Designing a nanobody against Schistosoma dynein light chain

This site on Schistosoma dynein light chain mixes nonpolar side chains, charged helix surfaces and an exposed stretch of backbone. A binder must cover the greasy parts while making up for the water it strips from the polar ones. Every structure and binding effect described here comes from computation, not from measurement.

Target sequence: MSYLNAVIKDSDMDRYMQEEALTVAADGMDKHGIDKDMASHLKQYFNLKYGRTWHCIVGKQFGSDVSYEEQGFLYFFLGDRSFLLFKSG

Starting nanobody sequence: QVQLQESGGGLVQPGGSLRLSCAASGFDIGEYRMSWVRQAPEKGLEWVSTIGSVDGRTYYKDSVKGRFTVSRDNAKNTLYLQMNSLKPEDAAQYYCARGAVFIRDDGSLYFFLRGQGTQVTVSS

Backbone model:
């Protein structure tokens, strides 16, 4: 099966931004085998397109609690990874 | 700028063949998974085939498996779909798409970047 399921757990982004993040994250997973590089891929894309400063955490299991700017928070599962993307700075 | 342009559609009889092309510019087609999706009149988008970015593995919707072949030529920066043994149900506007294709909760597809499409018509 070559289309992906993703689970958005929590976000304040509009649908366009959410779907964009999922697409960029999937691209990062295709290109990188290390969680740090997947996180960098998504963070750098969002910094370039939406301005600084974005942060991204990727892992199989983690808890988090972060403060974030409006339209600057997305937490989702993709494949066997959790992604936290947020803007703070 | 990033662009995709599909071509190669046309009118064909049942059992016939067509080869679709998708010319890409602004990025290297070998660096991304690439997909074909289609839309028949009064229907939603339907995934057809994908070729992977790293491993080059190919994937097909069950109803086209054995009849369609997806491929790419990185030197020409072009994605192809060879369609053999065409059936009336294959008639649709065909689009190529860069990157992952996702299913929403309501069963609809989304993907971030596609071309204008090329029409395939199958008539007896």
């Amino acid at each position: 099966m070559s289309y992906l399921n993703a689970v958005i757990k929590d976000s304040d982004m509009d649908r366009y931004m959410q779907e964009e993040a999922l697409t960029v994250a999937a691209d990062g997973m295709d290109k990188h085998g290390i969680d740090k590089d997947m996180a960098s891929h998504l963070k750098q894309y969002f910094n370039l397109k939406y301005g600084r400063t974005w942060h991204c955490i990727v892992g199989k299991q983690f808890g988090s609690d972060v403060s974030y700017e409006e339209q600057g928070f997305l937490y989702f599962f993709l494949g066997d990874r959790s992604f936290l993307l947020f803007k703070s700075g | 700028q990033v662009q995709l342009q599909e071509s190669g559609g046309g009118l064909v009889q049942p059992g016939g063949s067509l080869r679709l092309s998708c010319a890409a510019s602004g990025f290297d087609i070998g660096e991304y998974r690439m997909s074909w999706v289609r839309q028949a009149p009064e229907k939603g988008l339907e995934w057809v085939s994908t070729i992977g970015s790293v491993d080059g593995r190919t994937y097909y919707k069950d109803s086209v498996k054995g009849r369609f072949t997806v491929s790419r030529d990185n030197a020409k920066n072009t994605l192809y779909l060879q369609m053999n043994s065409l059936k009336p149900e294959d008639a649709a506007q065909y689009y190529c798409a860069r990157g992952a294709v996702f299913i929403r909760d309501d069963g609809s597809l989304y993907f971030f970047l596609r071309g204008q499409g090329t029409q395939v018509t199958v008539s007896s």

Residues are numbered sequentially along each chain, not by an antibody scheme, and CDR1 to CDR3 are the nanobody's binding loops. Each variant is made from and compared with the running best, initially the starting nanobody.

Binder Arg33, in CDR1, forms a salt bridge with target Asp30, while Ile103, in CDR3, touches target Tyr3 and pairs with the backbone of Leu4. What do p.Arg33Thr and p.Ile103Leu do together?

Prediction: The variant is predicted to bind more weakly. No reliable pose emerges, and neither mutation can be blamed individually.

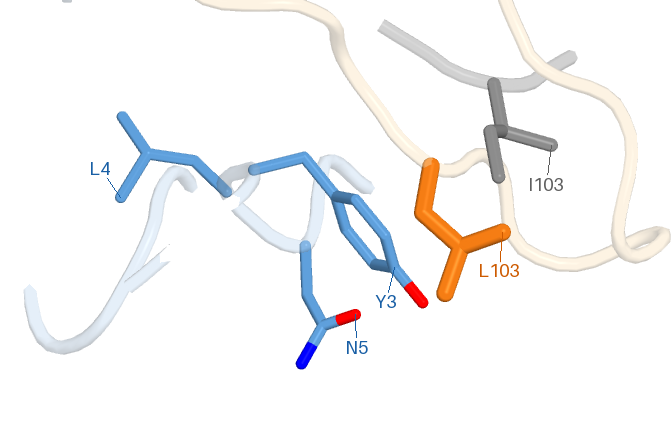
The p.Ile103Leu site near target Tyr3, Leu4 and Asn5, with the old side chain gray, the new one orange and target residues blue. Throughout, dashed lines are the polar contacts of just the one model drawn; the discussion ignores those that don't recur across predictions.

Binder Ser53, in CDR2, grazes target Asp30. In CDR3, Tyr110 touches target Glu19, and Arg104 forms a salt bridge with it, close to the target's like-charged Arg15. What follows from p.Ser53Glu, p.Arg104Asn and p.Tyr110Asn?

Prediction: Binding is predicted to be far weaker, with no dependable pose. Glu53 might repel target Asp30, but the three effects cannot be separated.

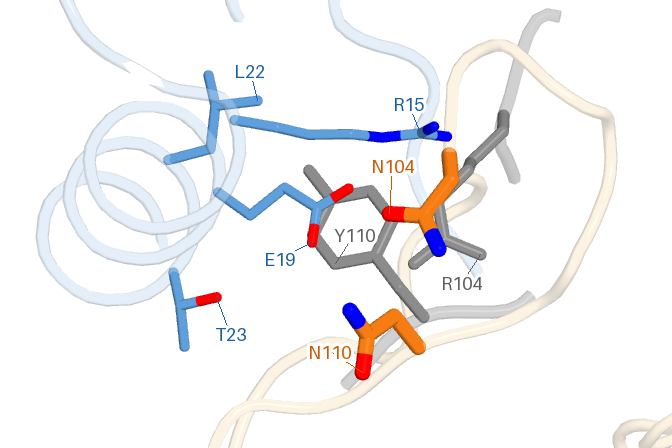
The p.Tyr110Asn and p.Arg104Asn mutations, laid onto the earlier pose, near target Arg15, Glu19 and Leu22.

How does p.Arg33Lys fare, keeping a positive charge where the binder pairs with target Asp30?

Prediction: This nanobody is predicted to bind much more weakly. Charge alone seems insufficient here, though the uncertain pose offers no contacts to explain why.

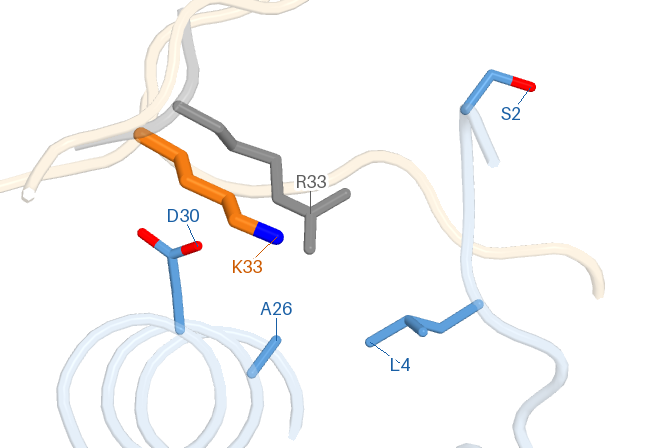
The p.Arg33Lys site with target Ala26 and Asp30.

In CDR3, Phe102 lies in a largely nonpolar patch of target Leu4, Ala6, Leu22, Thr23, Ala26 and Leu78. Binder Phe112 rests against target Tyr16, Glu20 and Thr23. What happens with p.Phe102Lys and p.Phe112Glu?

Prediction: Far weaker binding is predicted, and the binder cannot be placed reliably. Burying lysine in the patch and bringing glutamate near target Glu20 could both be costly.

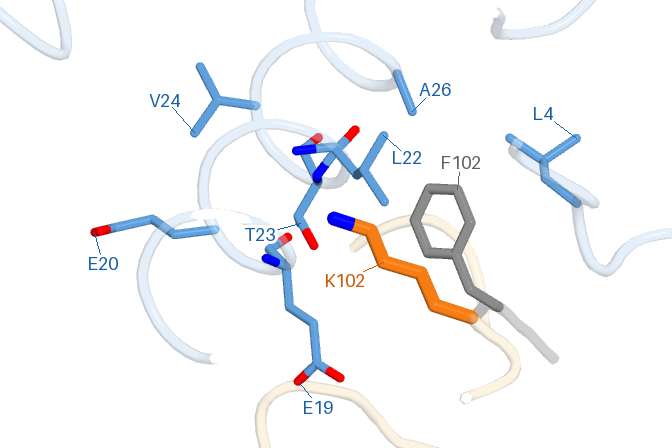
The p.Phe102Lys mutation, laid onto the earlier pose, near target Leu4, Leu22 and Ala26.

What if p.Phe102Asp alone replaces the ring in that patch?

Prediction: The variant is predicted to bind more weakly, again without a trustworthy pose. A short, charged side chain probably sheds water poorly and covers little nonpolar surface.

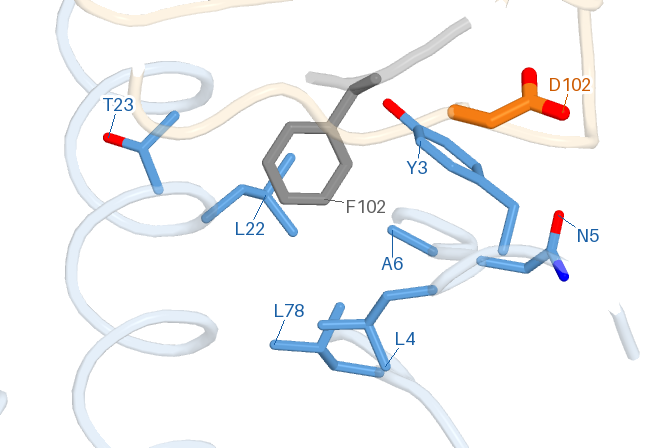
The p.Phe102Asp site among target Leu4, Ala6, Leu22 and Leu78.

Binder Val101, in CDR3, touches target Tyr3 and pairs with the Leu4 backbone, while binder Phe112 meets target Tyr16, Glu20 and Thr23. What do p.Val101Trp and p.Phe112Asn bring?

Prediction: The pair is predicted to weaken binding greatly. Tryptophan may crowd the backbone pairing, but no reliable pose is available to check this.

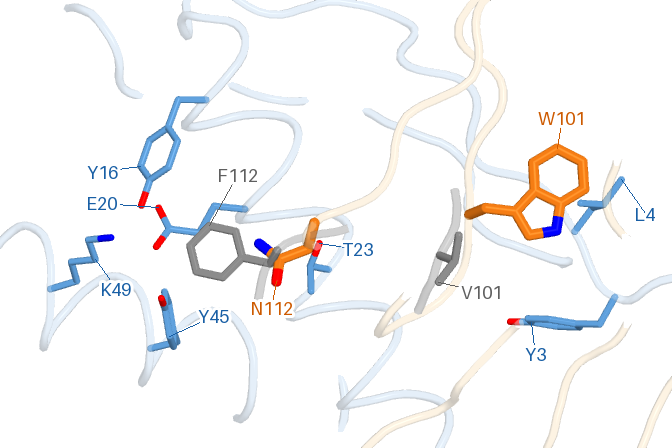
The p.Val101Trp and p.Phe112Asn sites with target Tyr3, Leu4, Tyr16 and Glu20.

With binder Ile103 on target Tyr3 and Leu4, and binder Phe112 on the helix around target Glu20, what is the effect of p.Ile103Gln and p.Phe112Tyr?

Prediction: Predicted binding is about unchanged, so the start remains the running best. Tyr112 hydrogen-bonds to target Glu20 and Tyr45, while Gln103 keeps the Tyr3 contact but loses the backbone bond. Gains and losses may cancel.

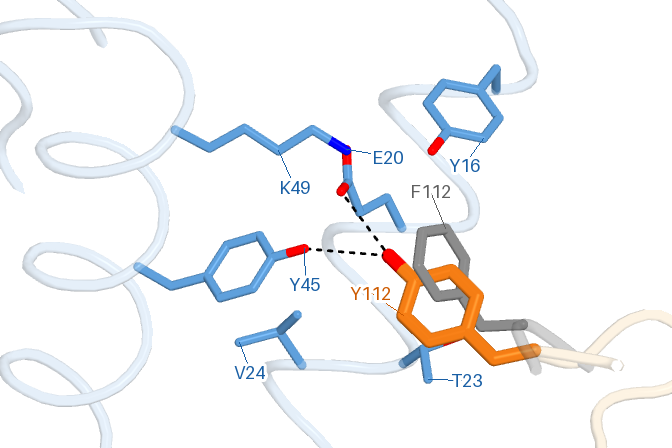
The p.Phe112Tyr site with target Tyr16, Glu20, Thr23 and Tyr45.

Binder Arg104 sits by target Glu19 and Arg15, whereas Ser108, also in CDR3, has no consistent partner. How do p.Arg104Leu and p.Ser108Lys fare?

Prediction: The variant is predicted to bind more tightly and becomes the running best. Leu104 touches target Ala6, and Lys108 makes no lasting contact. Nonpolar contact and relief from Arg15 repulsion may outweigh the lost salt bridge, though neither mutation is isolated.

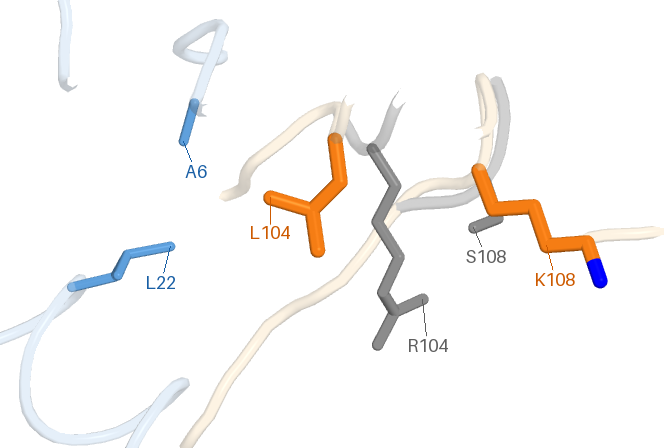
The p.Arg104Leu and p.Ser108Lys sites with target Ala6 and Leu22, the old binder laid onto the new pose.

Binder Ser53 still grazes target Asp30, and binder Phe112 now contacts target Tyr16, Glu19, Glu20 and Thr23. What comes of p.Ser53Lys and p.Phe112Ser?

Prediction: Tighter binding is predicted, and both mutations carry forward. Lys53 hydrogen-bonds to the backbone of target Asp30, binder Arg33 adds a backbone hydrogen bond to that residue, and Ser112 only brushes target Thr23. A better hold around Asp30 may more than repay the lost ring.

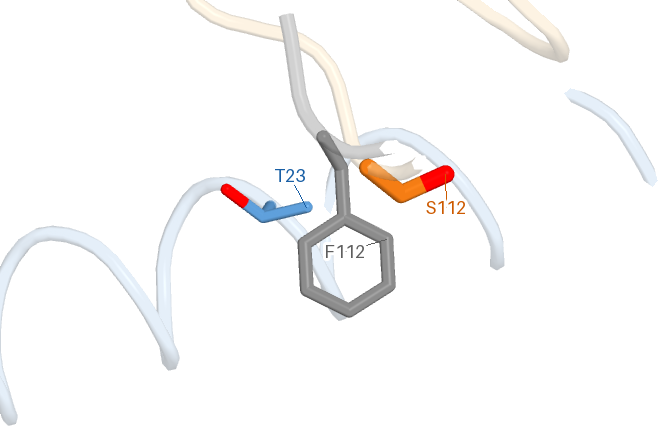
The p.Phe112Ser site beside target Thr23, the old binder laid onto the new pose.

Binder Leu104 now touches target Ala6, Ile8, Arg15 and Leu22, while Phe111, in CDR3, skims target Thr23. What do p.Leu104Arg and p.Phe111His do?

Prediction: The nanobody is predicted to bind far more weakly. Arg104 regains its salt bridge with target Glu19 but lies near Arg15, and His111 finds no stable partner. Repulsion and lost nonpolar packing plausibly contribute.

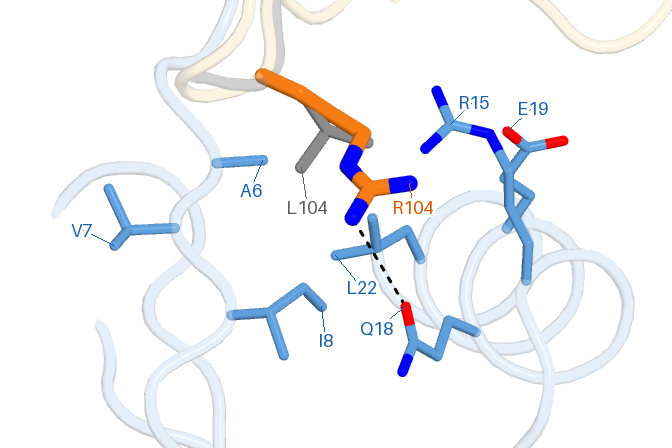
The p.Leu104Arg site with target Ile8, Arg15, Glu19 and Leu22.

Binder Arg33 holds target Asp30 through packing, a salt bridge and a backbone hydrogen bond. What does p.Arg33Thr do by itself?

Prediction: It is predicted to tighten binding and joins the running best. Thr33 keeps the backbone bond and hydrogen-bonds to Asp30 through its side chain. With binder Lys53 now nearby, a small polar residue may fit better than another long cation.

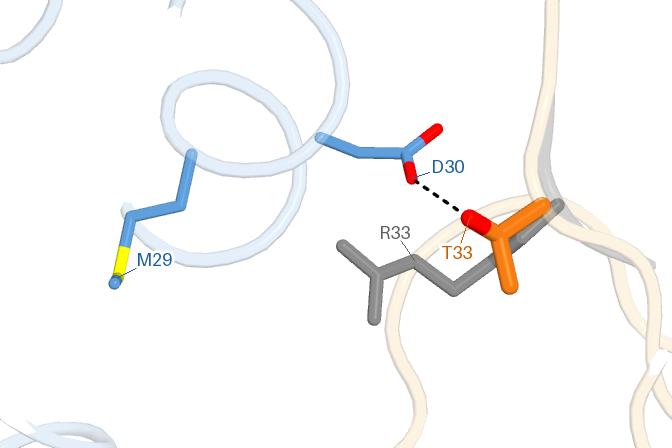
The p.Arg33Thr site beside target Met29 and Asp30.

Binder Phe102 still spans target Leu4, Ala6, Leu22, Thr23, Ala26 and Leu78. What results from p.Phe102Leu?

Prediction: Binding is predicted to be much weaker. Leucine reaches only target Leu4 and Leu22, suggesting that it is too small to fill the patch in this pose.

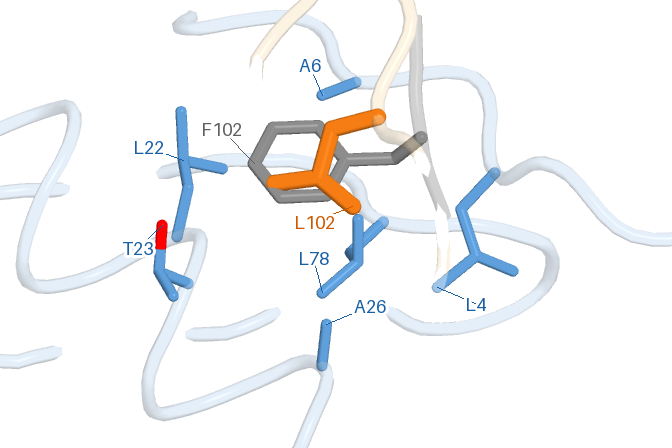
The p.Phe102Leu site among target Leu4, Leu22, Ala26 and Leu78.

Binder Ile103 touches target Tyr3 and pairs with the backbones of Leu4 and Ala6. How does p.Ile103Leu fare alone?

Prediction: The variant is predicted to bind more weakly. Leucine makes the same contacts, so they do not explain the difference.

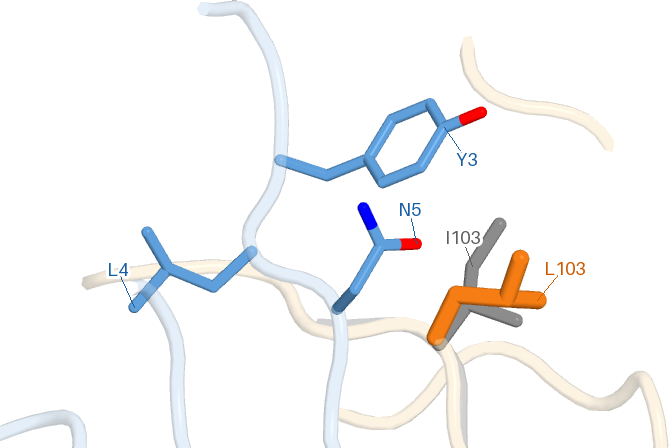
The p.Ile103Leu site beside target Tyr3, Leu4 and Asn5.

Binder Thr33 hydrogen-bonds to target Asp30, binder Phe102 fills the nonpolar patch, and binder Leu104 touches target Ala6, Ile8 and Leu22. What follows from p.Thr33Ala, p.Phe102Gln and p.Leu104Gln?

Prediction: This variant is predicted to bind more tightly and becomes the running best. The pose shifts: Gln102 pairs with the backbone of target Leu4 and Ala6, and Gln104 with that of Ala6. Binder Val101 now covers target Leu22, Thr23 and Leu78, and binder Ile103 also reaches Leu22. Ala33 keeps its backbone bond, and binder Arg98 gains a salt bridge with target Asp27. The ring is probably dispensable because its neighbors take over the nonpolar surface, but no single mutation can be credited.

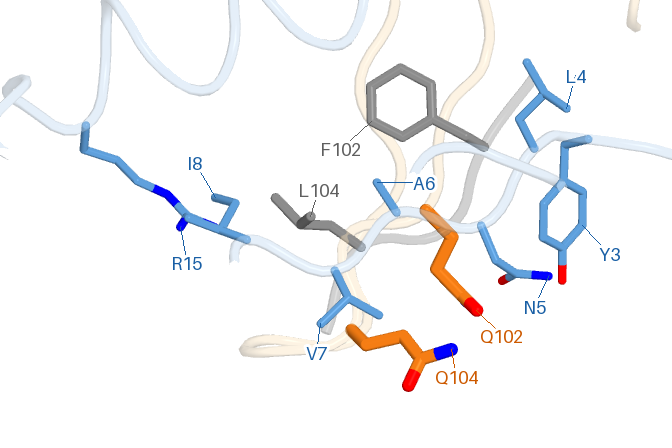
The p.Phe102Gln and p.Leu104Gln sites along target Tyr3, Leu4, Ala6 and Val7.

Binder Ile103 now lies against target Ile8, Arg15, Glu19 and Leu22, while binder Ser112 touches target Thr23 and hydrogen-bonds to Asp27. What happens with p.Ile103Glu and p.Ser112Tyr?

Prediction: Far weaker binding is predicted, with no dependable pose. Glutamate may bury a charge near target Glu19, and tyrosine may not fit the space that serine occupies.

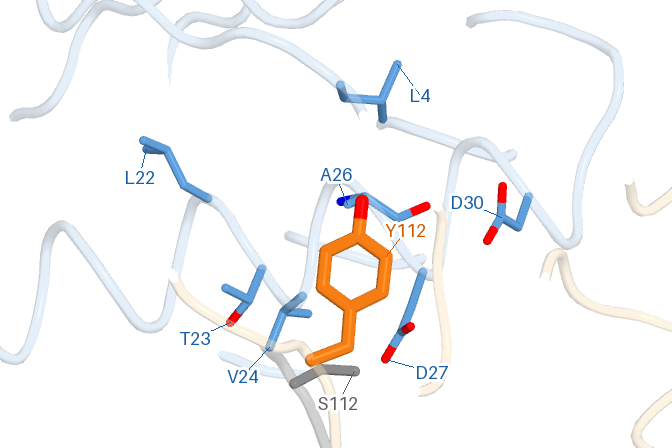
The p.Ser112Tyr mutation, laid onto the earlier pose, near target Thr23 and Asp27.

Binder Ile103 has those same partners, and binder Tyr110 touches and hydrogen-bonds to target Glu19. What do p.Ile103Leu and p.Tyr110Leu do?

Prediction: The nanobody is predicted to bind more weakly. Leu103 keeps only target Ile8 and Leu22, while Leu110 touches target Glu19, Leu22 and Thr23 without the hydrogen bond. Binder Val101 loses contact with Leu22 and Thr23. These losses seem to outweigh gains such as a salt bridge from binder Lys108 to target Glu19.

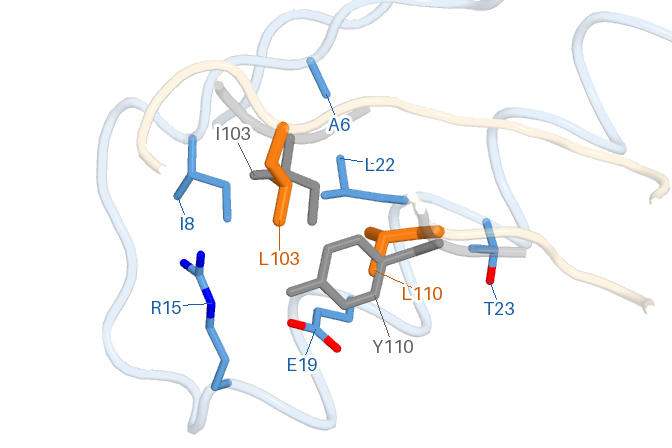
The p.Ile103Leu and p.Tyr110Leu sites with target Ile8, Glu19, Leu22 and Thr23.

The overall best differs from the start by p.Arg33Ala, p.Ser53Lys, p.Phe102Gln, p.Arg104Gln, p.Ser108Lys and p.Phe112Ser. It is predicted to bind far more tightly than the start, through a confidently modelled interface.

Final sequence: QVQLQESGGGLVQPGGSLRLSCAASGFDIGEYAMSWVRQAPEKGLEWVSTIGKVDGRTYYKDSVKGRFTVSRDNAKNTLYLQMNSLKPEDAAQYYCARGAVQIQDDGKLYFSLRGQGTQVTVSS

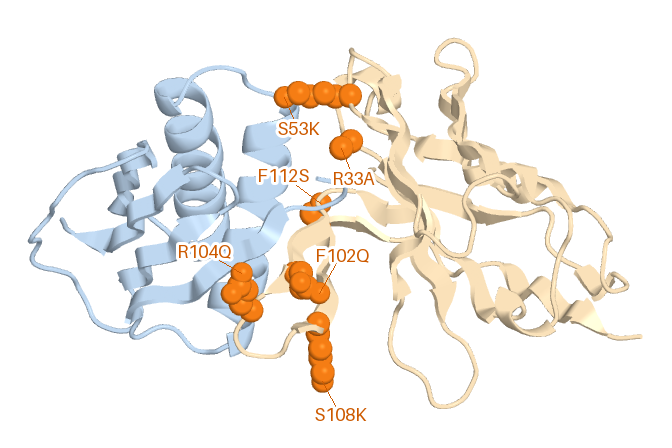
The final complex, with the target pale blue, the binder pale orange and side chains that differ from the start as orange spheres.

The predictions favor a CDR3 whose backbone, at Ala100, Gln102 and Gln104, pairs with target Leu4 and Ala6, while branched nonpolar Val101 and Ile103 cover the surface around target Leu22. Binder Trp47, Thr50 and Tyr59 hold the target's N-terminal loop. At the rim, they favor complementary polar groups: binder Arg98 and a small Ser112 for target Asp27, binder Asp105 and Asp106 for target Arg15, binder Tyr110 for target Glu19, and binder Lys53 with a small residue at 33 for target Asp30.

The predictions disfavor lysine at binder position 33, leucine at 103, and aspartate or leucine at 102. Less certainly, since the evidence comes from combined mutations, they argue against tryptophan at 101, lysine at 102, glutamate at 103, arginine at 104 and replacing Tyr110. Across both poses, they favor keeping the target's nonpolar patch well covered and free of buried charge.